# Replacements in a minibinder against RsfS

The target was the ribosomal silencing factor RsfS from Gammaproteobacteria.

Target sequence: MNTLNFIIEKLDDLKAMDILHLDVRGKSPITDDMVICTGTSNRHVSSMAQKLIDECKKSGIETFGEEGKATADWVVVDFGQVIVHLMQQDSREMYQLEKLWA

Starting binder sequence: NEKLLEIAKKYIKKMEEAYLGGSEEKVIKAAEEYVEEAAKELPPDEREELRFAKFLARVVAPILIRRIERRRARQ

Here is the predicted structure of the unmutated complex.
């Protein structure tokens, strides 16, 4: 199973909502894929981010970095070829990140 | 806000170009310029859109800087 599909499977296991995948090859030089998903609360977003990092580490997928954990309304985890955005519902609706690479 | 989206796209591109050129300083400068330009386009009472610009800059710039540093360490 490739990195992208592994990450999506784990997010689904963690009860992430509205999982959206963006193929950004040819649109951004920093990664191949962006995954955007929704959590029900700041606590759920923070928990998903940490558990995802832990599961990826167990499977040999390195985490390059994590941002936004202090407030957890929007957490970003950089896995290199995949970047994951975990957002509380309000932030997801307000910012509509997919438009930035459309 | 259509103008804010165009500003965000412009500065994401600038930060990505700085990343490709391997310059942490230019990434930081582009991120700072983004926030300043976004602030000029907002009335004082639209704090949420300014928070978005600040967050995007604070997320994207560190990601790019870490990637530049990782690439340099492998040389």
């Amino acid at each position: 199973m490739n990195t992208l599909n592994f990450i999506i499977e784990k997010l689904d296991d963690l009860k992430a909502m509205d999982i959206l995948h963006l193929d950004v090859r040819g649109k951004s030089p920093i990664t191949d894929d962006m995954v955007i998903c929704t959590g029900t609360s700041n606590r759920h977003v923070s928990s998903m981010a940490q558990k995802l990092i832990d599961e990826c580490k167990k499977s040999g997928i390195e985490t390059f970095g994590e941002e936004g954990k202090a407030t957890a309304d929007w957490v970003v985890v950089d896995f290199g070829q995949v970047i994951v955005h975990l957002m509380q519902q309000d932030s997801r609706e307000m910012y509509q990140l997919e438009k930035l690479w459309a | 806000n259509e103008k804010l989206l165009e500003i965000a796209k412009k500065y994401i591109k600038k930060m990505e170009e700085a990343y490709l050129g391997g310059s942490e300083e230019k990434v930081i400068k582009a991120a700072e310029e983004y926030v300043e330009e976004a602030a000029k386009e907002l009335p004082p009472d639209e704090r949420e859109e300014l928070r978005f610009a600040k967050f995007l800059a604070r997320v994207v710039a560190p990601i790019l800087i870490r990637r530049i540093e990782r690439r340099r360490a492998r040389q």

All structures and binding effects described here were predicted by computation, and none was measured experimentally.

## Phenylalanine 55 to leucine and proline 62 to glutamate

In the binder's third helix, Phe55 rested against target Gly68 and Trp74, and Pro62 against target Glu67. Per the model, the two replacements together probably enhanced recognition of the target, and this mutant became the running best.

Leu55 kept only Trp74, while the new glutamate sat near the like charge of Glu67, so neither obviously explained the gain. It may have arisen nearby, where binder Ile63 reached target Ile83, and binder Arg66 met target Phe64 and formed a salt bridge with Asp78. This comparison could not separate the replacements.

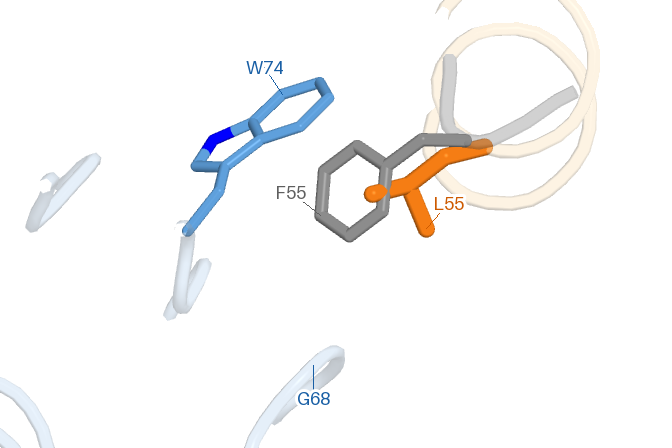
Phenylalanine 55 to leucine, with the old side chain gray, the new one orange, and target Gly68 and Trp74 blue. Each close-up shows one of several predicted models, with close polar atoms joined by dashes; the discussion ignores those that don't recur across predictions.

## Leucine 56 to phenylalanine

Binder Leu56, also in the third helix, lay against target Trp74 and Leu100. The mutant was predicted to bind far less strongly.

The ring kept both contacts and added target Leu97, but binder Phe52 lost Leu97 and binder Arg66 lost its bridge to Asp78. The extra bulk may have displaced its neighbors.

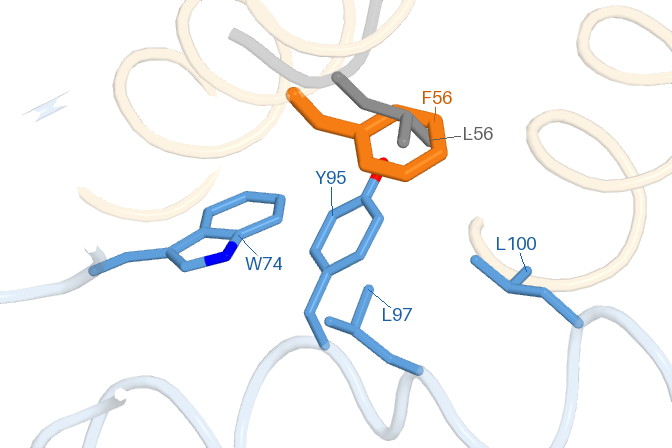
Leucine 56 to phenylalanine, with target Trp74, Tyr95, Leu97 and Leu100.

## Arginine 70 to asparagine

Late in the third helix, binder Arg70 formed a salt bridge with target Glu62 and leaned on Phe64. Once asparagine was introduced, the modelled interaction weakened sharply.

Asn70 only grazed Phe64. A short, neutral side chain apparently could not replace arginine's reach and charge.

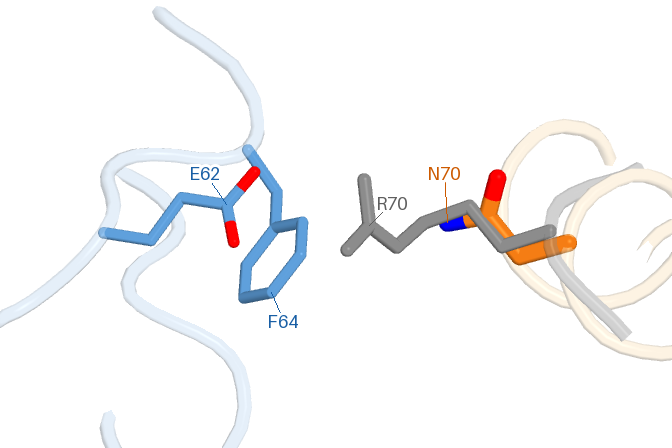
Arginine 70 to asparagine, with target Glu62 and Phe64.

## Leucine 56 to methionine and arginine 67 to alanine

Binder Leu56 touched target Trp74 and Leu100. Further along the helix, Arg67 hydrogen-bonded to the target backbone at Ile30 and Gly80 and paired with Asp78. Together, the replacements impaired predicted binding.

Met56 kept leucine's partners, but Ala67 made no lasting contact, and binder Arg66 and Arg70 lost their bridges to target Glu67 and Glu62, respectively. Removing Arg67 seemed the likelier cause, though it was not tested alone.

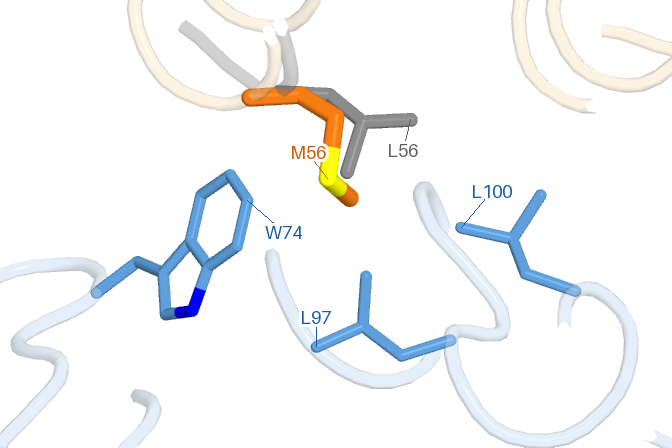
Leucine 56 to methionine, with target Trp74, Leu97 and Leu100.

## Leucine 5 to arginine and glutamate 16 to lysine

In the binder's first helix, Leu5 touched target Lys99 and Leu100, while Glu16 hydrogen-bonded to target Ser28 and Trp101 and lay along Ser28, Pro29 and Ile30. Set against the running best, the mutant's computed binding was far inferior.

The model could not place this binder reliably, leaving no contacts to interpret. Positive charge near Lys99, or the loss of glutamate's hydrogen-bond acceptors, could have been responsible.

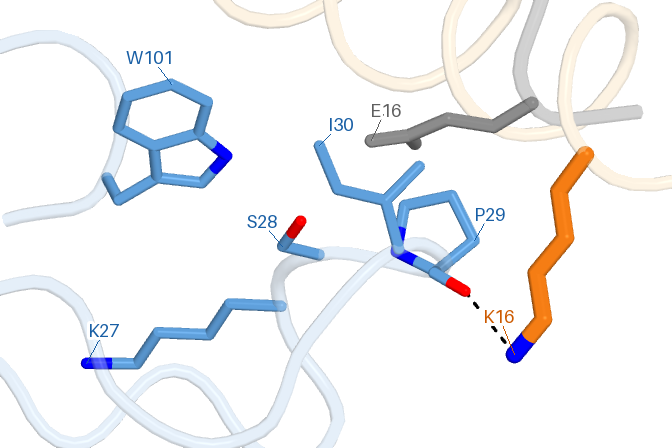
Glutamate 16 to lysine, with target Lys27, Ser28, Pro29, Ile30 and Trp101.

## Arginine 66 to alanine

From the third helix, binder Arg66 bridged to target Glu67 and Asp78, lay against Phe64 and hydrogen-bonded to its backbone. Per the model, alanine probably impaired recognition of the target.

Ala66 had no stable partner, and the contacts of binder Tyr19 and Ile63 shifted. This acidic part of the target appeared to favor a long, positive side chain.

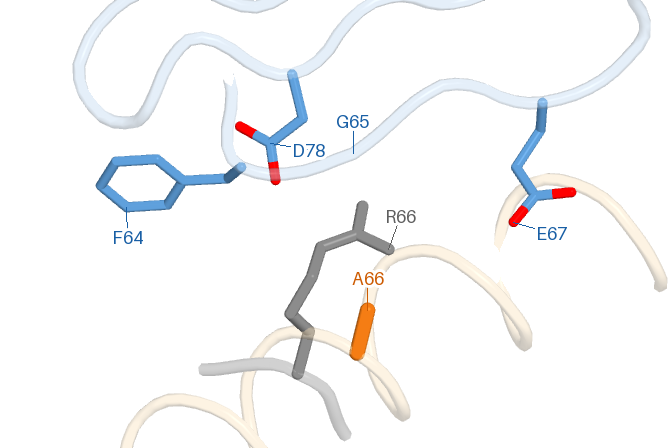
Arginine 66 to alanine, with target Phe64, Gly65, Glu67 and Asp78.

## Alanine 8 to methionine and glutamate 16 to arginine

In the binder's first helix, Ala8 only brushed target Leu100, while Glu16 bonded to target Ser28 and Trp101. The double mutant was expected to bind much less strongly.

No dependable bound arrangement emerged. A second charge reversal cast suspicion on position 16, although crowding by Met8 could not be excluded.

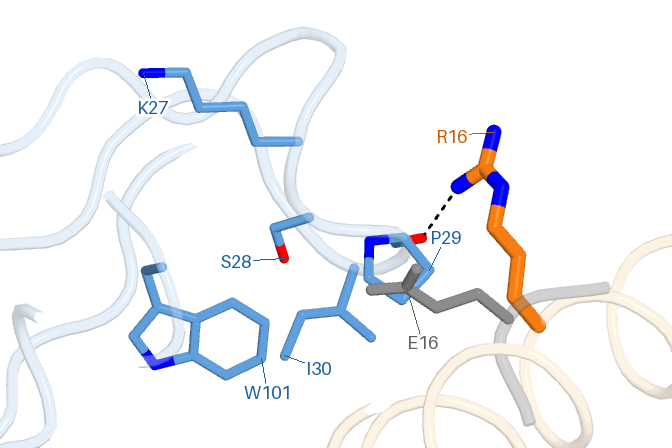
Glutamate 16 to arginine, with target Lys27, Ser28, Pro29, Ile30 and Trp101.

## Leucine 20 to glutamine

Binder Leu20, in the first helix, sat against Pro29 in a target loop. With glutamine in its place, the predicted interaction weakened.

Gln20 still touched Pro29, but a polar amide was presumably a poorer match for proline's nonpolar ring.

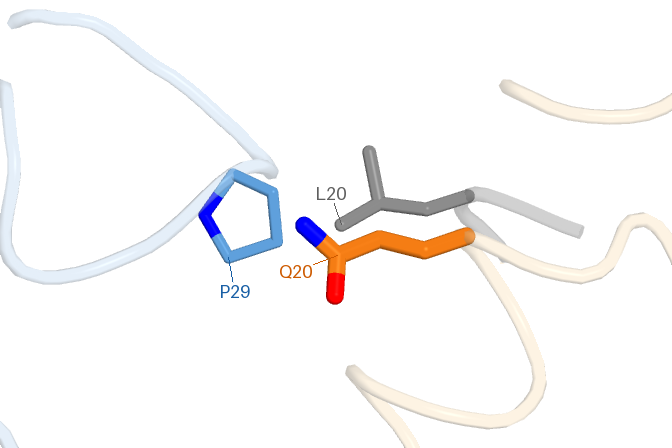
Leucine 20 to glutamine, with target Pro29.

## Glutamate 16 to isoleucine

Binder Glu16, the hydrogen-bond partner of target Ser28 and Trp101, was next replaced alone. Isoleucine severely impaired computed binding.

Ile16 touched target Pro29 and Trp101 but could make neither hydrogen bond, and binder Arg66 lost its bond to the target backbone. Nonpolar contact seemed a poor substitute for the carboxylate.

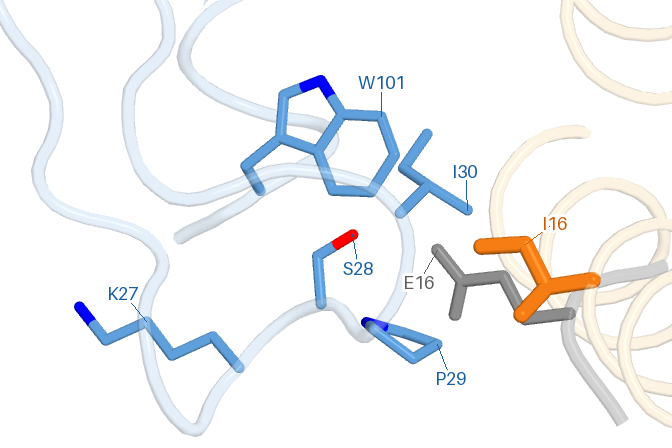
Glutamate 16 to isoleucine, with target Ser28, Pro29, Ile30 and Trp101.

## Glutamate 16 to aspartate

This replacement kept the charge of binder Glu16 but shortened the side chain that reached target Ser28 and Trp101. Beside the running best, the mutant's predicted binding proved far inferior.

Asp16 touched only target Pro29, with both hydrogen bonds gone, and binder Arg70 lost its salt bridge. Charge alone was apparently insufficient without glutamate's length.

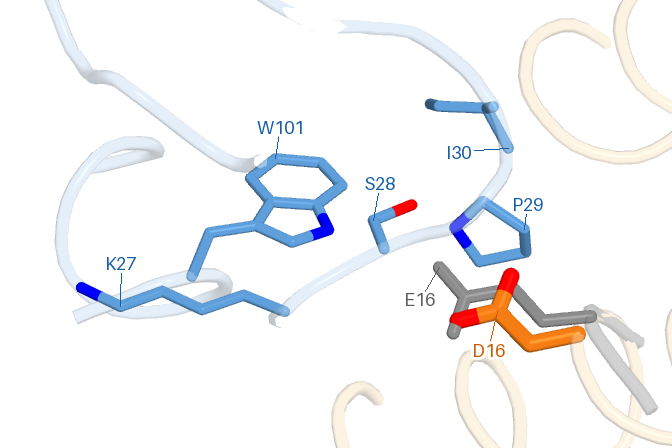
Glutamate 16 to aspartate, with target Ser28, Pro29, Ile30 and Trp101.

## Glutamate 16 to leucine

Binder Glu16 linked the target's Ser28 loop to Trp101, and leucine is a nonpolar residue of similar size. Per the model, the replacement probably impaired recognition greatly.

Leu16 retained only target Pro29, and binder Ile12 came away from Trp101. The missing hydrogen bonds again offered the simplest explanation.

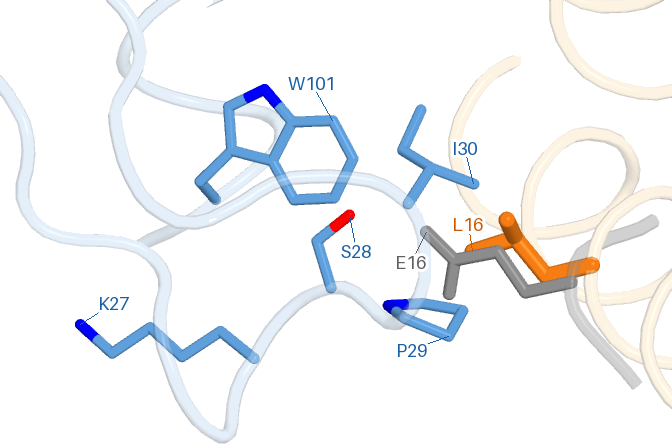
Glutamate 16 to leucine, with target Ser28, Pro29, Ile30 and Trp101.

## Leucine 56 to tyrosine

Binder Leu56 occupied the hydrophobic patch at target Trp74 and Leu100. The tyrosine mutant was predicted to bind far more weakly.

Tyr56 additionally reached target Tyr95 and Leu97, but binder Phe52 lost Leu97 and binder Ile63 lost target Ile83. As with phenylalanine, the ring seemed to gain contacts at the expense of the surrounding fit.

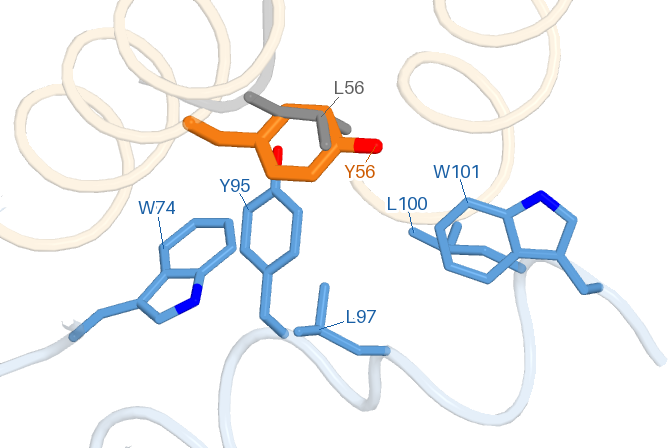
Leucine 56 to tyrosine, with target Trp74, Tyr95, Leu97, Leu100 and Trp101.

## Arginine 70 to threonine

Binder Arg70 paired with target Glu62 and rested on Phe64. Once threonine was introduced, the computed interaction weakened.

Thr70 held neither partner, again suggesting a need for length and positive charge. The contacts did not explain why threonine cost less than asparagine.

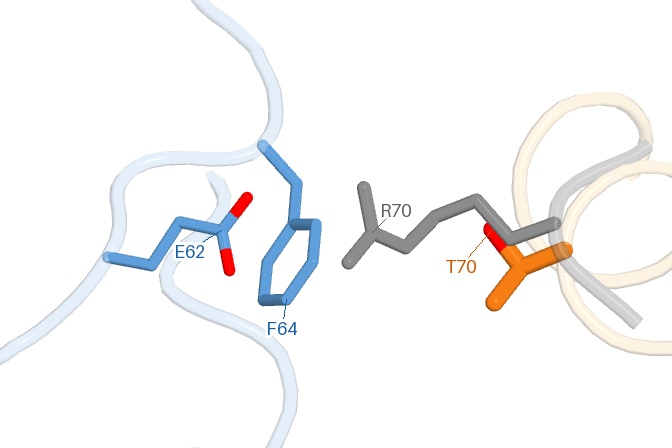
Arginine 70 to threonine, with target Glu62 and Phe64.

## Leucine 55 to phenylalanine

Binder Leu55, carried forward from the first mutant, touched only target Trp74. Restoring phenylalanine greatly improved predicted binding, and this mutant became the running best, with binder Glu62 retained.

Phe55 spread across target Glu67, Gly68, Trp74 and Val76, a surface that a broad ring probably covered better than leucine. Binder Ile63 and Arg67 gained contact with target Asp78 and Gly80, respectively, although binder Arg66 lost its bridge to Glu67.

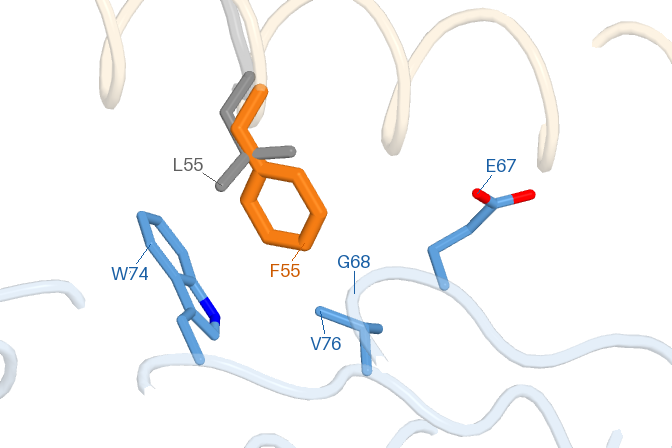
Leucine 55 to phenylalanine, with target Glu67, Gly68, Trp74 and Val76.

## Tyrosine 34 to tryptophan

Tyr34, in the binder's second helix, had no persistent contact with the target. Set against the new running best, the mutant's modelled binding was about the same, and the replacement was not kept.

Trp34 merely skimmed target Tyr95, probably too peripheral a contact to matter. Elsewhere, binder Leu4 reached Tyr95 and binder Arg70 lost its salt bridge.

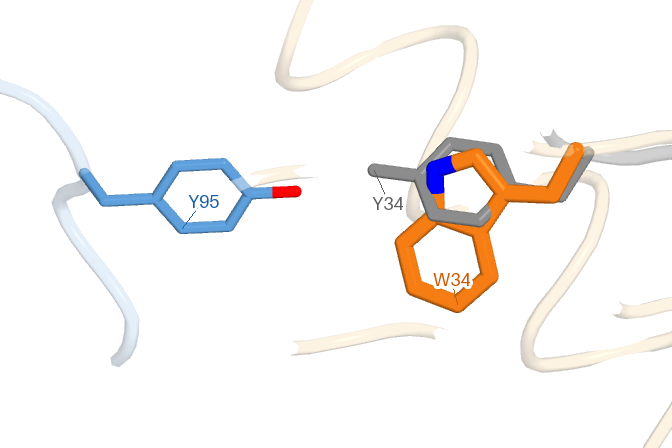
Tyrosine 34 to tryptophan, with target Tyr95.

## Leucine 56 to phenylalanine and valine 59 to alanine

Binder Leu56 touched target Trp74 and Leu100, and Val59, a helical turn from Leu56, touched target Glu67 and Val76. Per the model, the pair probably impaired recognition of the target.

Phe56 added target Tyr95, Leu97 and Trp101, while Ala59 lost Val76. Binder Ile12 and Ile63 lost target Leu100 and Ile30, respectively. The smaller neighbor may have partly accommodated the ring, but the running best had changed since phenylalanine was tried alone, so this remained uncertain.

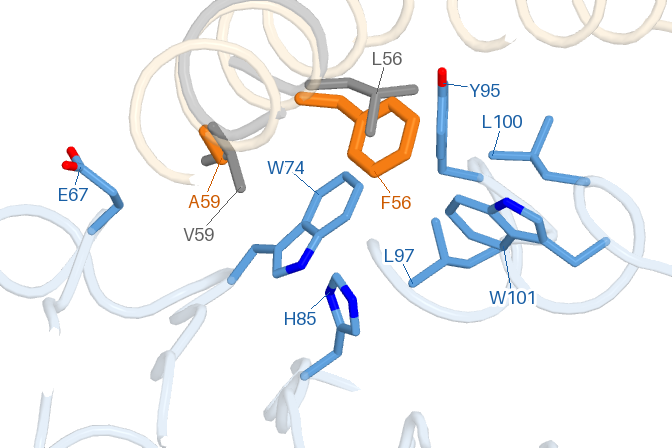
Leucine 56 to phenylalanine and valine 59 to alanine, with target Glu67, Trp74, Tyr95, Leu97, Leu100 and Trp101.

## The final design and what the predictions favored

The best design overall was: NEKLLEIAKKYIKKMEEAYLGGSEEKVIKAAEEYVEEAAKELPPDEREELRFAKFLARVVAEILIRRIERRRARQ

It differed from the start only by proline 62 to glutamate, yet was predicted to bind far better, with a confidently modelled interface. Sitting near target Glu67, the new acid offered no direct explanation. Removing a proline may have regularized the third helix, helping binder Ile63 and Arg66 settle onto the target.

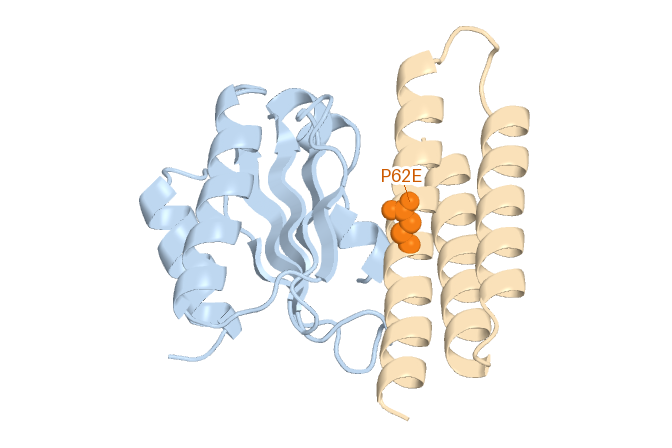
The final complex, with the target pale blue, the binder pale orange, and the proline 62 to glutamate replacement as orange spheres.

On the binder's first helix, the predictions favored Glu16, long enough to hydrogen-bond to target Ser28 and Trp101, and nonpolar Leu20 against target Pro29. On the third, they favored aromatic Phe55 and aliphatic Leu56 around target Trp74, and glutamate over proline at position 62. Binder Ile12, Phe52 and Ile63 added hydrophobic contacts but were never varied. Long, positive side chains suited target Asp78 and Glu62, as supplied by binder Arg66, Arg70 and, less directly tested, Arg67.

The predictions argued against shortening those arginines, putting a ring at position 56, making position 20 polar, or giving up glutamate's length or carboxylate at position 16.